Interviewer: What is the target, and where is the site?

Designer: It is a bacterial cupin. The site spans several strands and the loops beside them.

Interviewer: The target sequence is: MGKFVTMGVDGTEPETYGPDEGSVIAGAPRFRSWTLDEAEGGLSSGLWEATQGKWNFENAHWEYCRILSGVSVVTEEGGAAHLVRAGDSFVLRAGFRGTWEVIETTRKDYVIRT

The starting antibody Fv is: VH: QVQLQESGPGLVKPSETLSLTCTVSGFSDDYPNSHWVRQAPGKGLEWLGVIQYNGKTNYNTPFTSRLTISVDTSKNQFSLKLSSVTAADTAVYYCARESSFTMAHWGQGTLVTVSS VL: EIVLTQSPDFQSVTPKEKVTITCRASQSVGYSLHWYQQKPDQSPKLLIKHAELLESGIPSRFSGSGSGTDFTLTINSLEAEDAATYYCQQSNDYPWTFGQGTKLEIK

How do they meet?

Designer: The heavy chain faces the target around Ala26, Gly27, Gln52, Gly53 and Glu101. The light chain covers Val71, Val73, Ala81 to Leu83, Arg85 and Ile103. H: and L: mark the antibody's heavy and light chains, target residues have no prefix, and numbering runs sequentially along each chain. All structures and outcomes here are computed predictions, not experimental findings.

Interviewer: How does changing H:asparagine 33 to aspartate and L:glutamate 52 to valine alter the interaction?

Designer: The predicted interaction is enhanced, so this candidate becomes the template, the design that further changes build on. L:Val52 still lies against Leu83 but gives up a salt bridge to Arg85, and H:Tyr31 leaves Gly27. Neither residue at H:33 makes steady contact, so the contacts don't explain the gain.

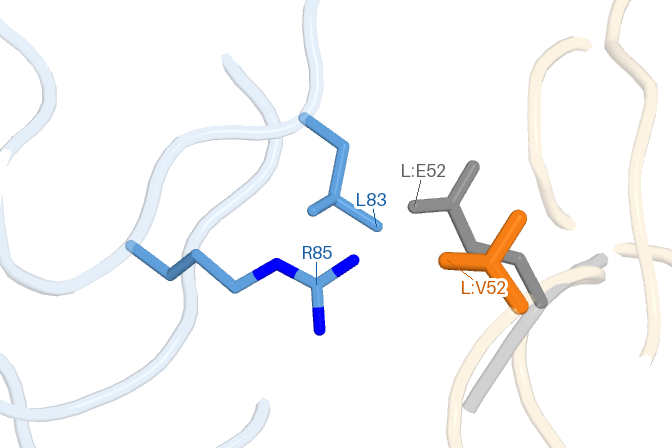
L:glutamate 52 to valine near Leu83 and Arg85, with the old side chain gray, the new one orange and target residues blue. In every panel, a dashed line is a polar contact in that particular model; the description keeps to bonds found in a majority of the models.

Interviewer: How would you classify H:phenylalanine 101 to serine, L:tyrosine 31 to serine and L:leucine 53 to valine?

Designer: Predicted binding is greatly decreased, with no reliable pose. In the template, H:Phe101 covers Ala26, Gln52, Gly53 and Glu101, L:Tyr31 covers Val73 and Ala81 to Leu83, and L:Leu53 meets Val71. Shrinking all three probably removes too much packing.

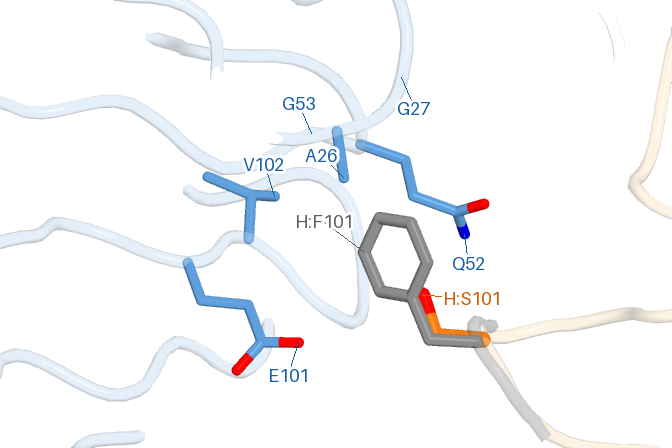
H:phenylalanine 101 to serine, overlaid on the template's pose near Ala26, Gly53 and Glu101.

Interviewer: With H:serine 100 to leucine and H:phenylalanine 101 to methionine, does it hold on as well?

Designer: No, it is predicted to hold less well. H:Leu100 rests against Gln52, Gly53 and Ile103, where serine made little contact, but H:Met101 only grazes Ala26 and Glu101. The packing lost may outweigh the packing gained.

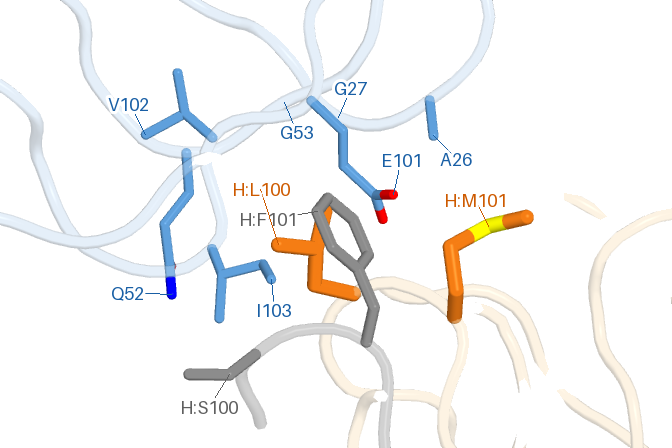
H:serine 100 to leucine and H:phenylalanine 101 to methionine near Ala26, Gln52, Glu101 and Ile103.

Interviewer: What do H:aspartate 29 to leucine, H:serine 100 to glycine and L:valine 52 to glutamate do?

Designer: The modelled interaction is greatly diminished. L:Glu52 restores the Arg85 salt bridge, H:29 has no steady contact either way, and H:Gly100 loses a faint touch on Ile103. Glycine may loosen its loop, but the contacts explain little.

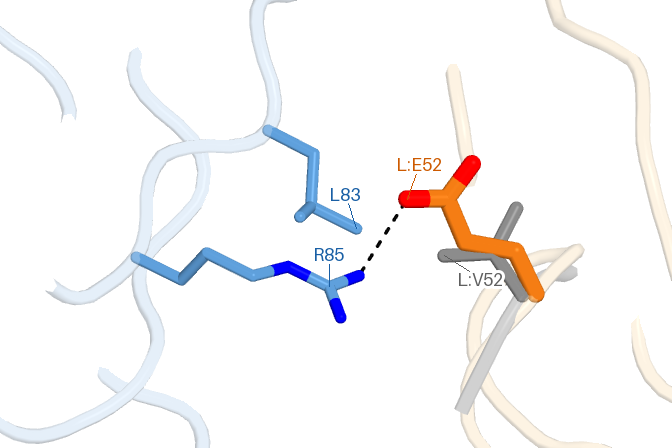
L:valine 52 to glutamate beside Leu83 and Arg85.

Interviewer: Is binding increased, decreased or unchanged by L:tyrosine 31 to leucine with L:leucine 53 to valine?

Designer: Sharply decreased in the prediction, which finds no dependable placement. Both positions remain hydrophobic, so that alone seems insufficient. The ring over Val73 and Ala81 to Leu83, the reach toward Val71, or both may matter.

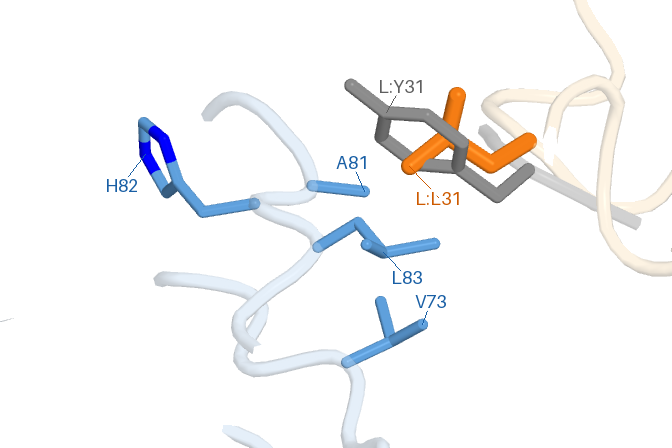
L:tyrosine 31 to leucine with Val73, Ala81, His82 and Leu83.

Interviewer: Does it hold as well with H:phenylalanine 101 to lysine and L:tyrosine 31 to leucine?

Designer: No, its predicted hold is far weaker and its pose uncertain. Lysine could in principle pair with Glu101, but any such attraction apparently fails to replace the packing of two rings.

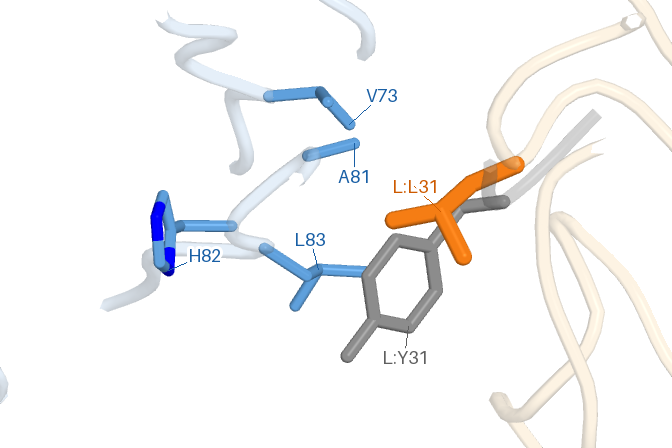
L:tyrosine 31 to leucine, shown with Val73 and Ala81 to Leu83.

Interviewer: How do H:aspartate 30 to alanine and L:tyrosine 31 to asparagine affect the interaction?

Designer: It is greatly diminished in the model, again without a trustworthy pose. H:Asp30 only brushes Gln52 in the template, so I suspect the loss of the ring at L:31, which every poorly placed candidate so far shares.

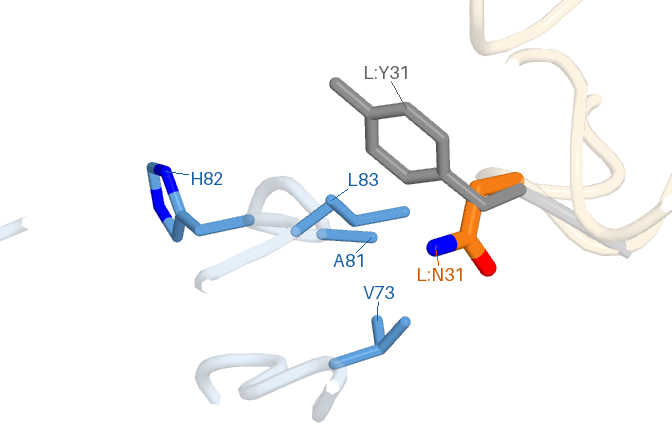
L:tyrosine 31 to asparagine, overlaid on the template's pose near Val73 and Ala81 to Leu83.

Interviewer: How do you classify H:serine 100 to aspartate with L:valine 52 to leucine?

Designer: Expected binding is decreased. H:Asp100 gains a hydrogen bond to Gln52 but brings its negative charge near Glu104, and repulsion plausibly outweighs the bond. L:Leu52 meets Leu83 as valine does.

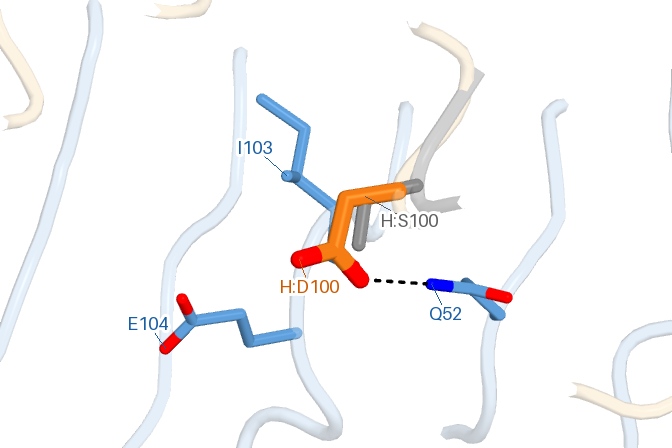
H:serine 100 to aspartate among Gln52, Ile103 and Glu104.

Interviewer: Does it hold as well after L:histidine 50 to asparagine and L:valine 52 to glutamate?

Designer: No, the computed hold is weaker. L:Asn50 keeps the contact with Ile103, and L:Glu52 adds the Arg85 salt bridge, so the contacts offer no clear cause. Perhaps histidine's ring covers Ile103 better than a small amide.

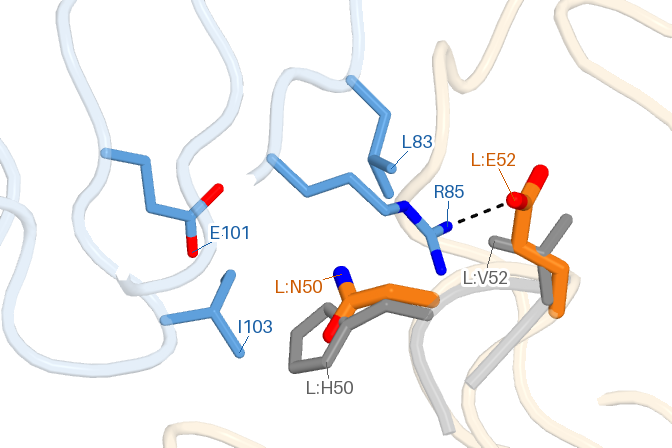
L:histidine 50 to asparagine and L:valine 52 to glutamate near Leu83, Arg85 and Ile103.

Interviewer: What happens with H:phenylalanine 101 to leucine and L:tyrosine 31 to phenylalanine?

Designer: The predicted interaction is enhanced, and both changes enter the template. L:Phe31 covers the same patch without the hydroxyl. H:Leu101 keeps Gly53 and Glu101 while releasing Ala26 and Gln52. Meanwhile the H:Ser100 backbone gains a hydrogen bond to Gln52, and H:Tyr53 reaches Ala28. The smaller leucine may let these loops settle, though neither change is tested alone.

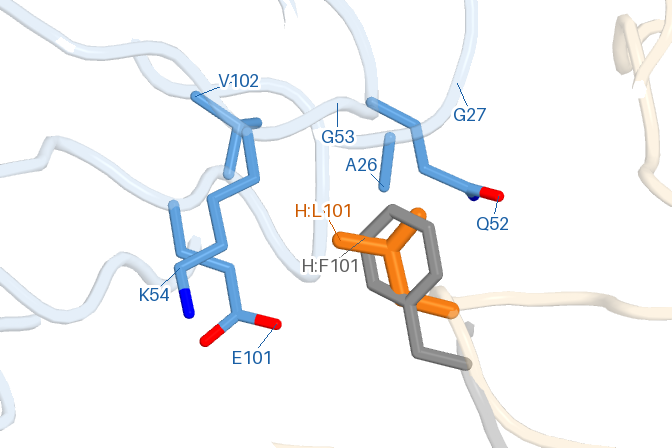
H:phenylalanine 101 to leucine near Ala26, Gln52, Gly53 and Glu101.

Interviewer: Which way does binding go with H:tyrosine 53 to serine, H:leucine 101 to glutamine and L:leucine 53 to tyrosine?

Designer: It is predicted to decrease greatly. H:Ser53 loses most of the packing on Gly27 and Ala28, and L:Tyr53 trades Ile103 for Val71 and Leu83. H:Gln101 adds hydrogen bonds to Glu101 and the backbones of Gly53 and Val102, but these may not repay the lost packing and the cost of stripping water from an amide.

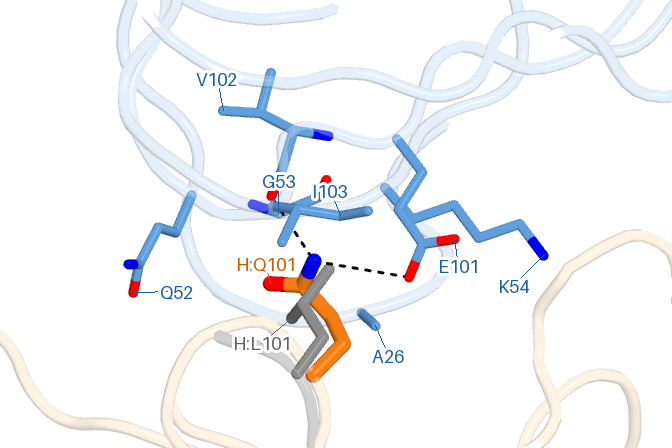
H:leucine 101 to glutamine beside Gly53, Glu101 and Val102.

Interviewer: Does it hold as well with H:tyrosine 31 to glycine, H:proline 32 to alanine and L:tryptophan 96 to tyrosine?

Designer: Yes, and even better by prediction, making this the template. H:Gly31 gives up tyrosine's packing on Ala28, and the other two positions have no steady contact before or after. However, H:Asp33 now hydrogen-bonds to the Gly27 backbone, possibly because a more flexible loop lets it reach.

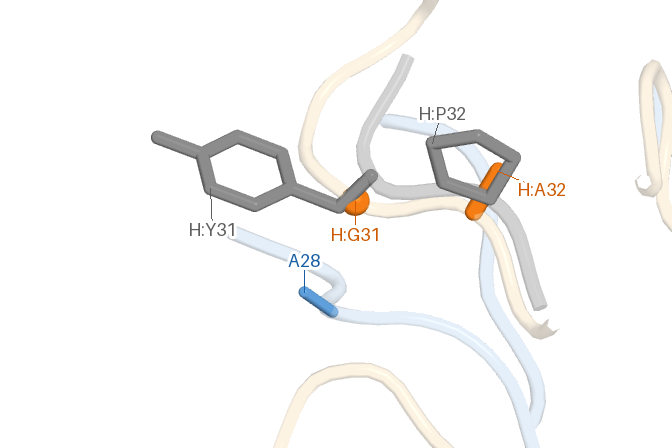
H:tyrosine 31 to glycine and H:proline 32 to alanine near Ala28.

Interviewer: How do H:serine 100 to aspartate and L:asparagine 92 to serine alter the interaction?

Designer: The computed interaction is greatly diminished. H:Ser100 nestles against Ile103 and bonds to its backbone. Aspartate swaps that for another bond to Gln52 and again sits near Glu104, suggesting repulsion. The bond from H:Asp33 to Gly27 also goes, while L:92 only skims Lys54 either way.

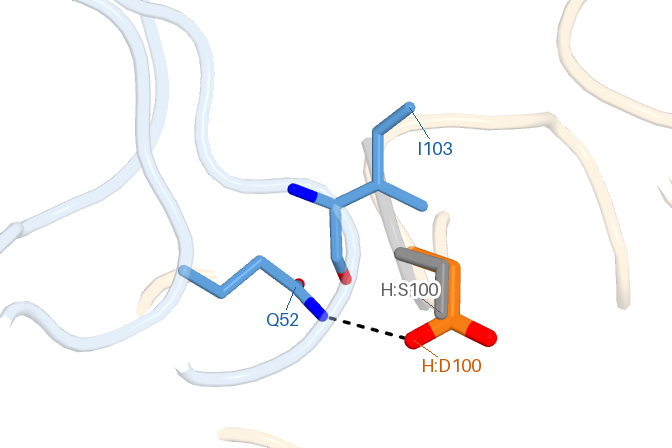
H:serine 100 to aspartate beside Gln52 and Ile103.

Interviewer: How would you classify H:leucine 101 to glycine with L:phenylalanine 31 to tryptophan?

Designer: As a large predicted decrease. Glycine abandons Gly53 and Glu101. Tryptophan bonds to the Ala81 backbone but no longer covers Val73 or His82, so a bigger ring may fit less well. New bonds form to Gln52, but H:Asp33 and H:Ser100 lose those they make in the template.

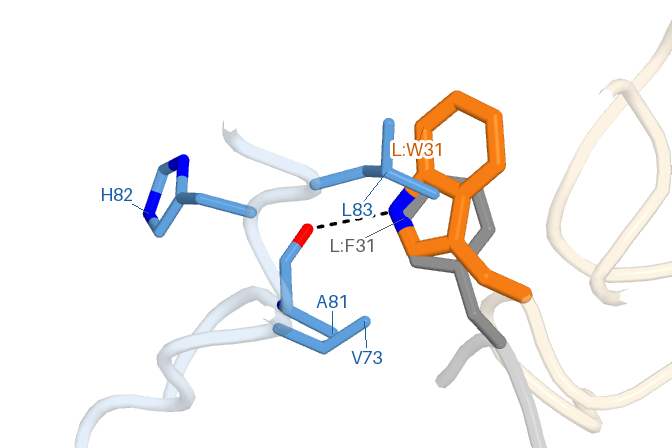
L:phenylalanine 31 to tryptophan near Val73, Ala81, His82 and Leu83.

Interviewer: Does it hold as well with H:glycine 31 to lysine, H:serine 99 to aspartate and L:asparagine 92 to histidine?

Designer: Yes, about as well in the model, and the template stays. H:Lys31 gains contact with Ala28, while H:99 and L:92 still only graze Gln52 and Lys54, respectively. These positions seem peripheral enough to tolerate such changes.

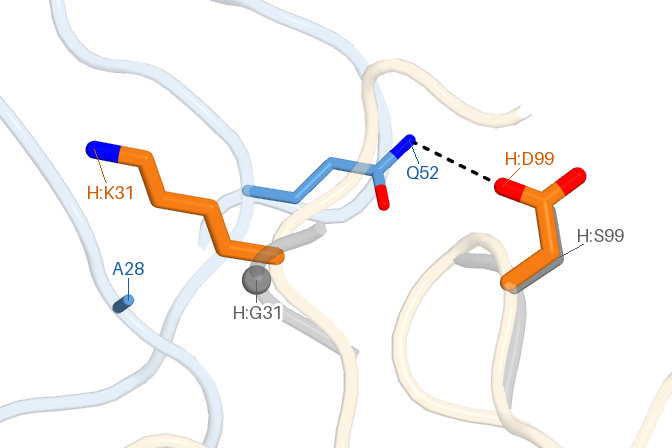
H:glycine 31 to lysine and H:serine 99 to aspartate near Ala28 and Gln52.

Interviewer: What do H:leucine 101 to phenylalanine and L:asparagine 92 to aspartate do?

Designer: The predicted interaction is diminished. The ring regains Ala26 and Gln52, and some contacts appear elsewhere, but H:Asp33 and H:Gln52 lose their bonds to the backbones of Gly27 and Ile25. H:Tyr53 trades Ala28 for a bond to Gly27, and L:Asp92 leaves Lys54. The bulkier ring may shift how the heavy chain sits.

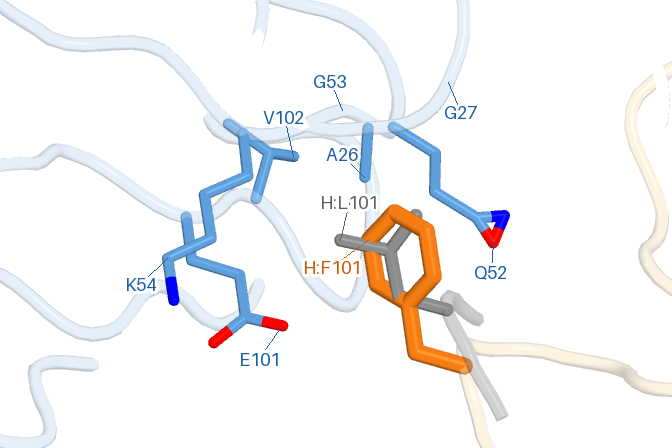
H:leucine 101 to phenylalanine near Ala26, Gln52, Gly53 and Glu101.

Interviewer: Is binding increased, decreased or unchanged by H:aspartate 33 to asparagine with H:methionine 103 to leucine?

Designer: Greatly decreased, as modelled. H:Asn33 loses the Gly27 bond, H:Gln52 lets go of Ile25, and H:Ser100 parts from Ile103. Aspartate may be the better acceptor for a backbone hydrogen bond. H:103 makes no steady contact either way, but could act indirectly through loop shape.

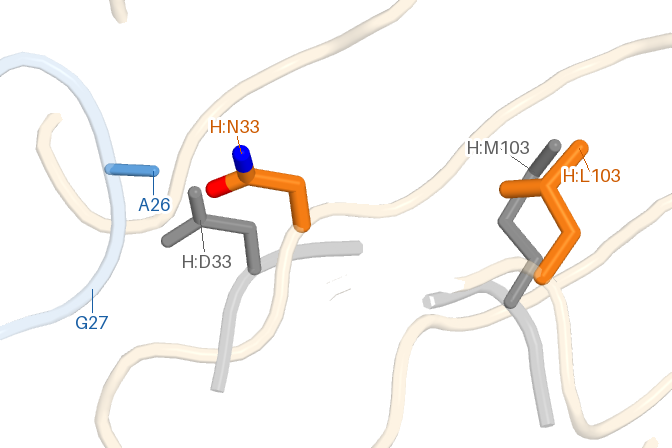
H:aspartate 33 to asparagine and H:methionine 103 to leucine, shown with Ala26 and Gly27.

Interviewer: Does it hold as well with L:phenylalanine 31 to tyrosine and L:valine 52 to glutamate?

Designer: Yes, the predicted hold is about the same, so the template stays. Tyrosine covers the same patch as phenylalanine. L:Glu52 leans on Leu83 and pairs with Arg85, both of which valine now only brushes. That salt bridge may add little because water competes for the charges.

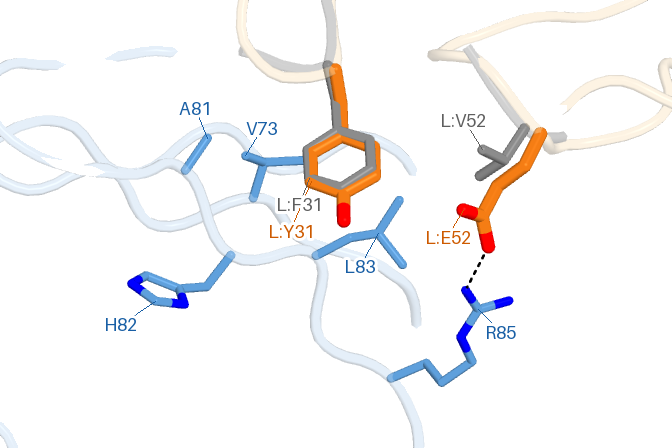
L:phenylalanine 31 to tyrosine and L:valine 52 to glutamate near Val73, His82, Leu83 and Arg85.

Interviewer: Which design is best overall?

Designer: The current template, which has a confidently modelled interface and is predicted to bind far better than the start. It carries H:Gly31, H:Ala32, H:Asp33, H:Leu101, L:Phe31, L:Val52 and L:Tyr96.

Its sequence is: VH: QVQLQESGPGLVKPSETLSLTCTVSGFSDDGADSHWVRQAPGKGLEWLGVIQYNGKTNYNTPFTSRLTISVDTSKNQFSLKLSSVTAADTAVYYCARESSLTMAHWGQGTLVTVSS VL: EIVLTQSPDFQSVTPKEKVTITCRASQSVGFSLHWYQQKPDQSPKLLIKHAVLLESGIPSRFSGSGSGTDFTLTINSLEAEDAATYYCQQSNDYPYTFGQGTKLEIK

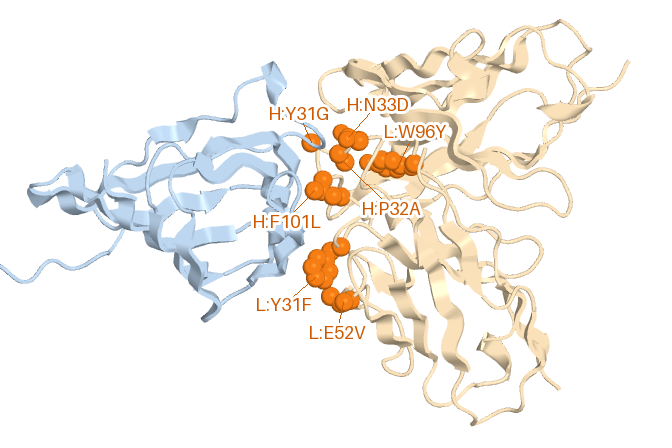
The final complex, with the target pale blue, the binder pale orange and side chains that differ from the start as orange spheres.

Interviewer: What does this target want from a binder?

Designer: Every candidate combines changes, so single positions are judged by inference. On the light chain, the predictions favor phenylalanine or tyrosine at L:31, lying over Val73 and Ala81 to Leu83, with L:His50 and L:Leu53 against Ile103. A salt bridge to Arg85 appears optional.

On the heavy chain, they favor a medium-sized hydrophobic leucine at H:101 against Gly53 and Glu101, and a small, neutral serine at H:100 bonding to Gln52 and Ile103. The target's Ile25 to Ala28 loop is met by hydrogen bonds from H:Asp33 and H:Gln52 to its backbone, and by packing from H:Tyr53.

They disfavor losing the ring at L:31, putting a negative charge at H:100 near Glu104, and making H:101 tiny or polar. An added hydrogen bond is not expected to improve binding when it costs that packing or those bonds to the target's backbone.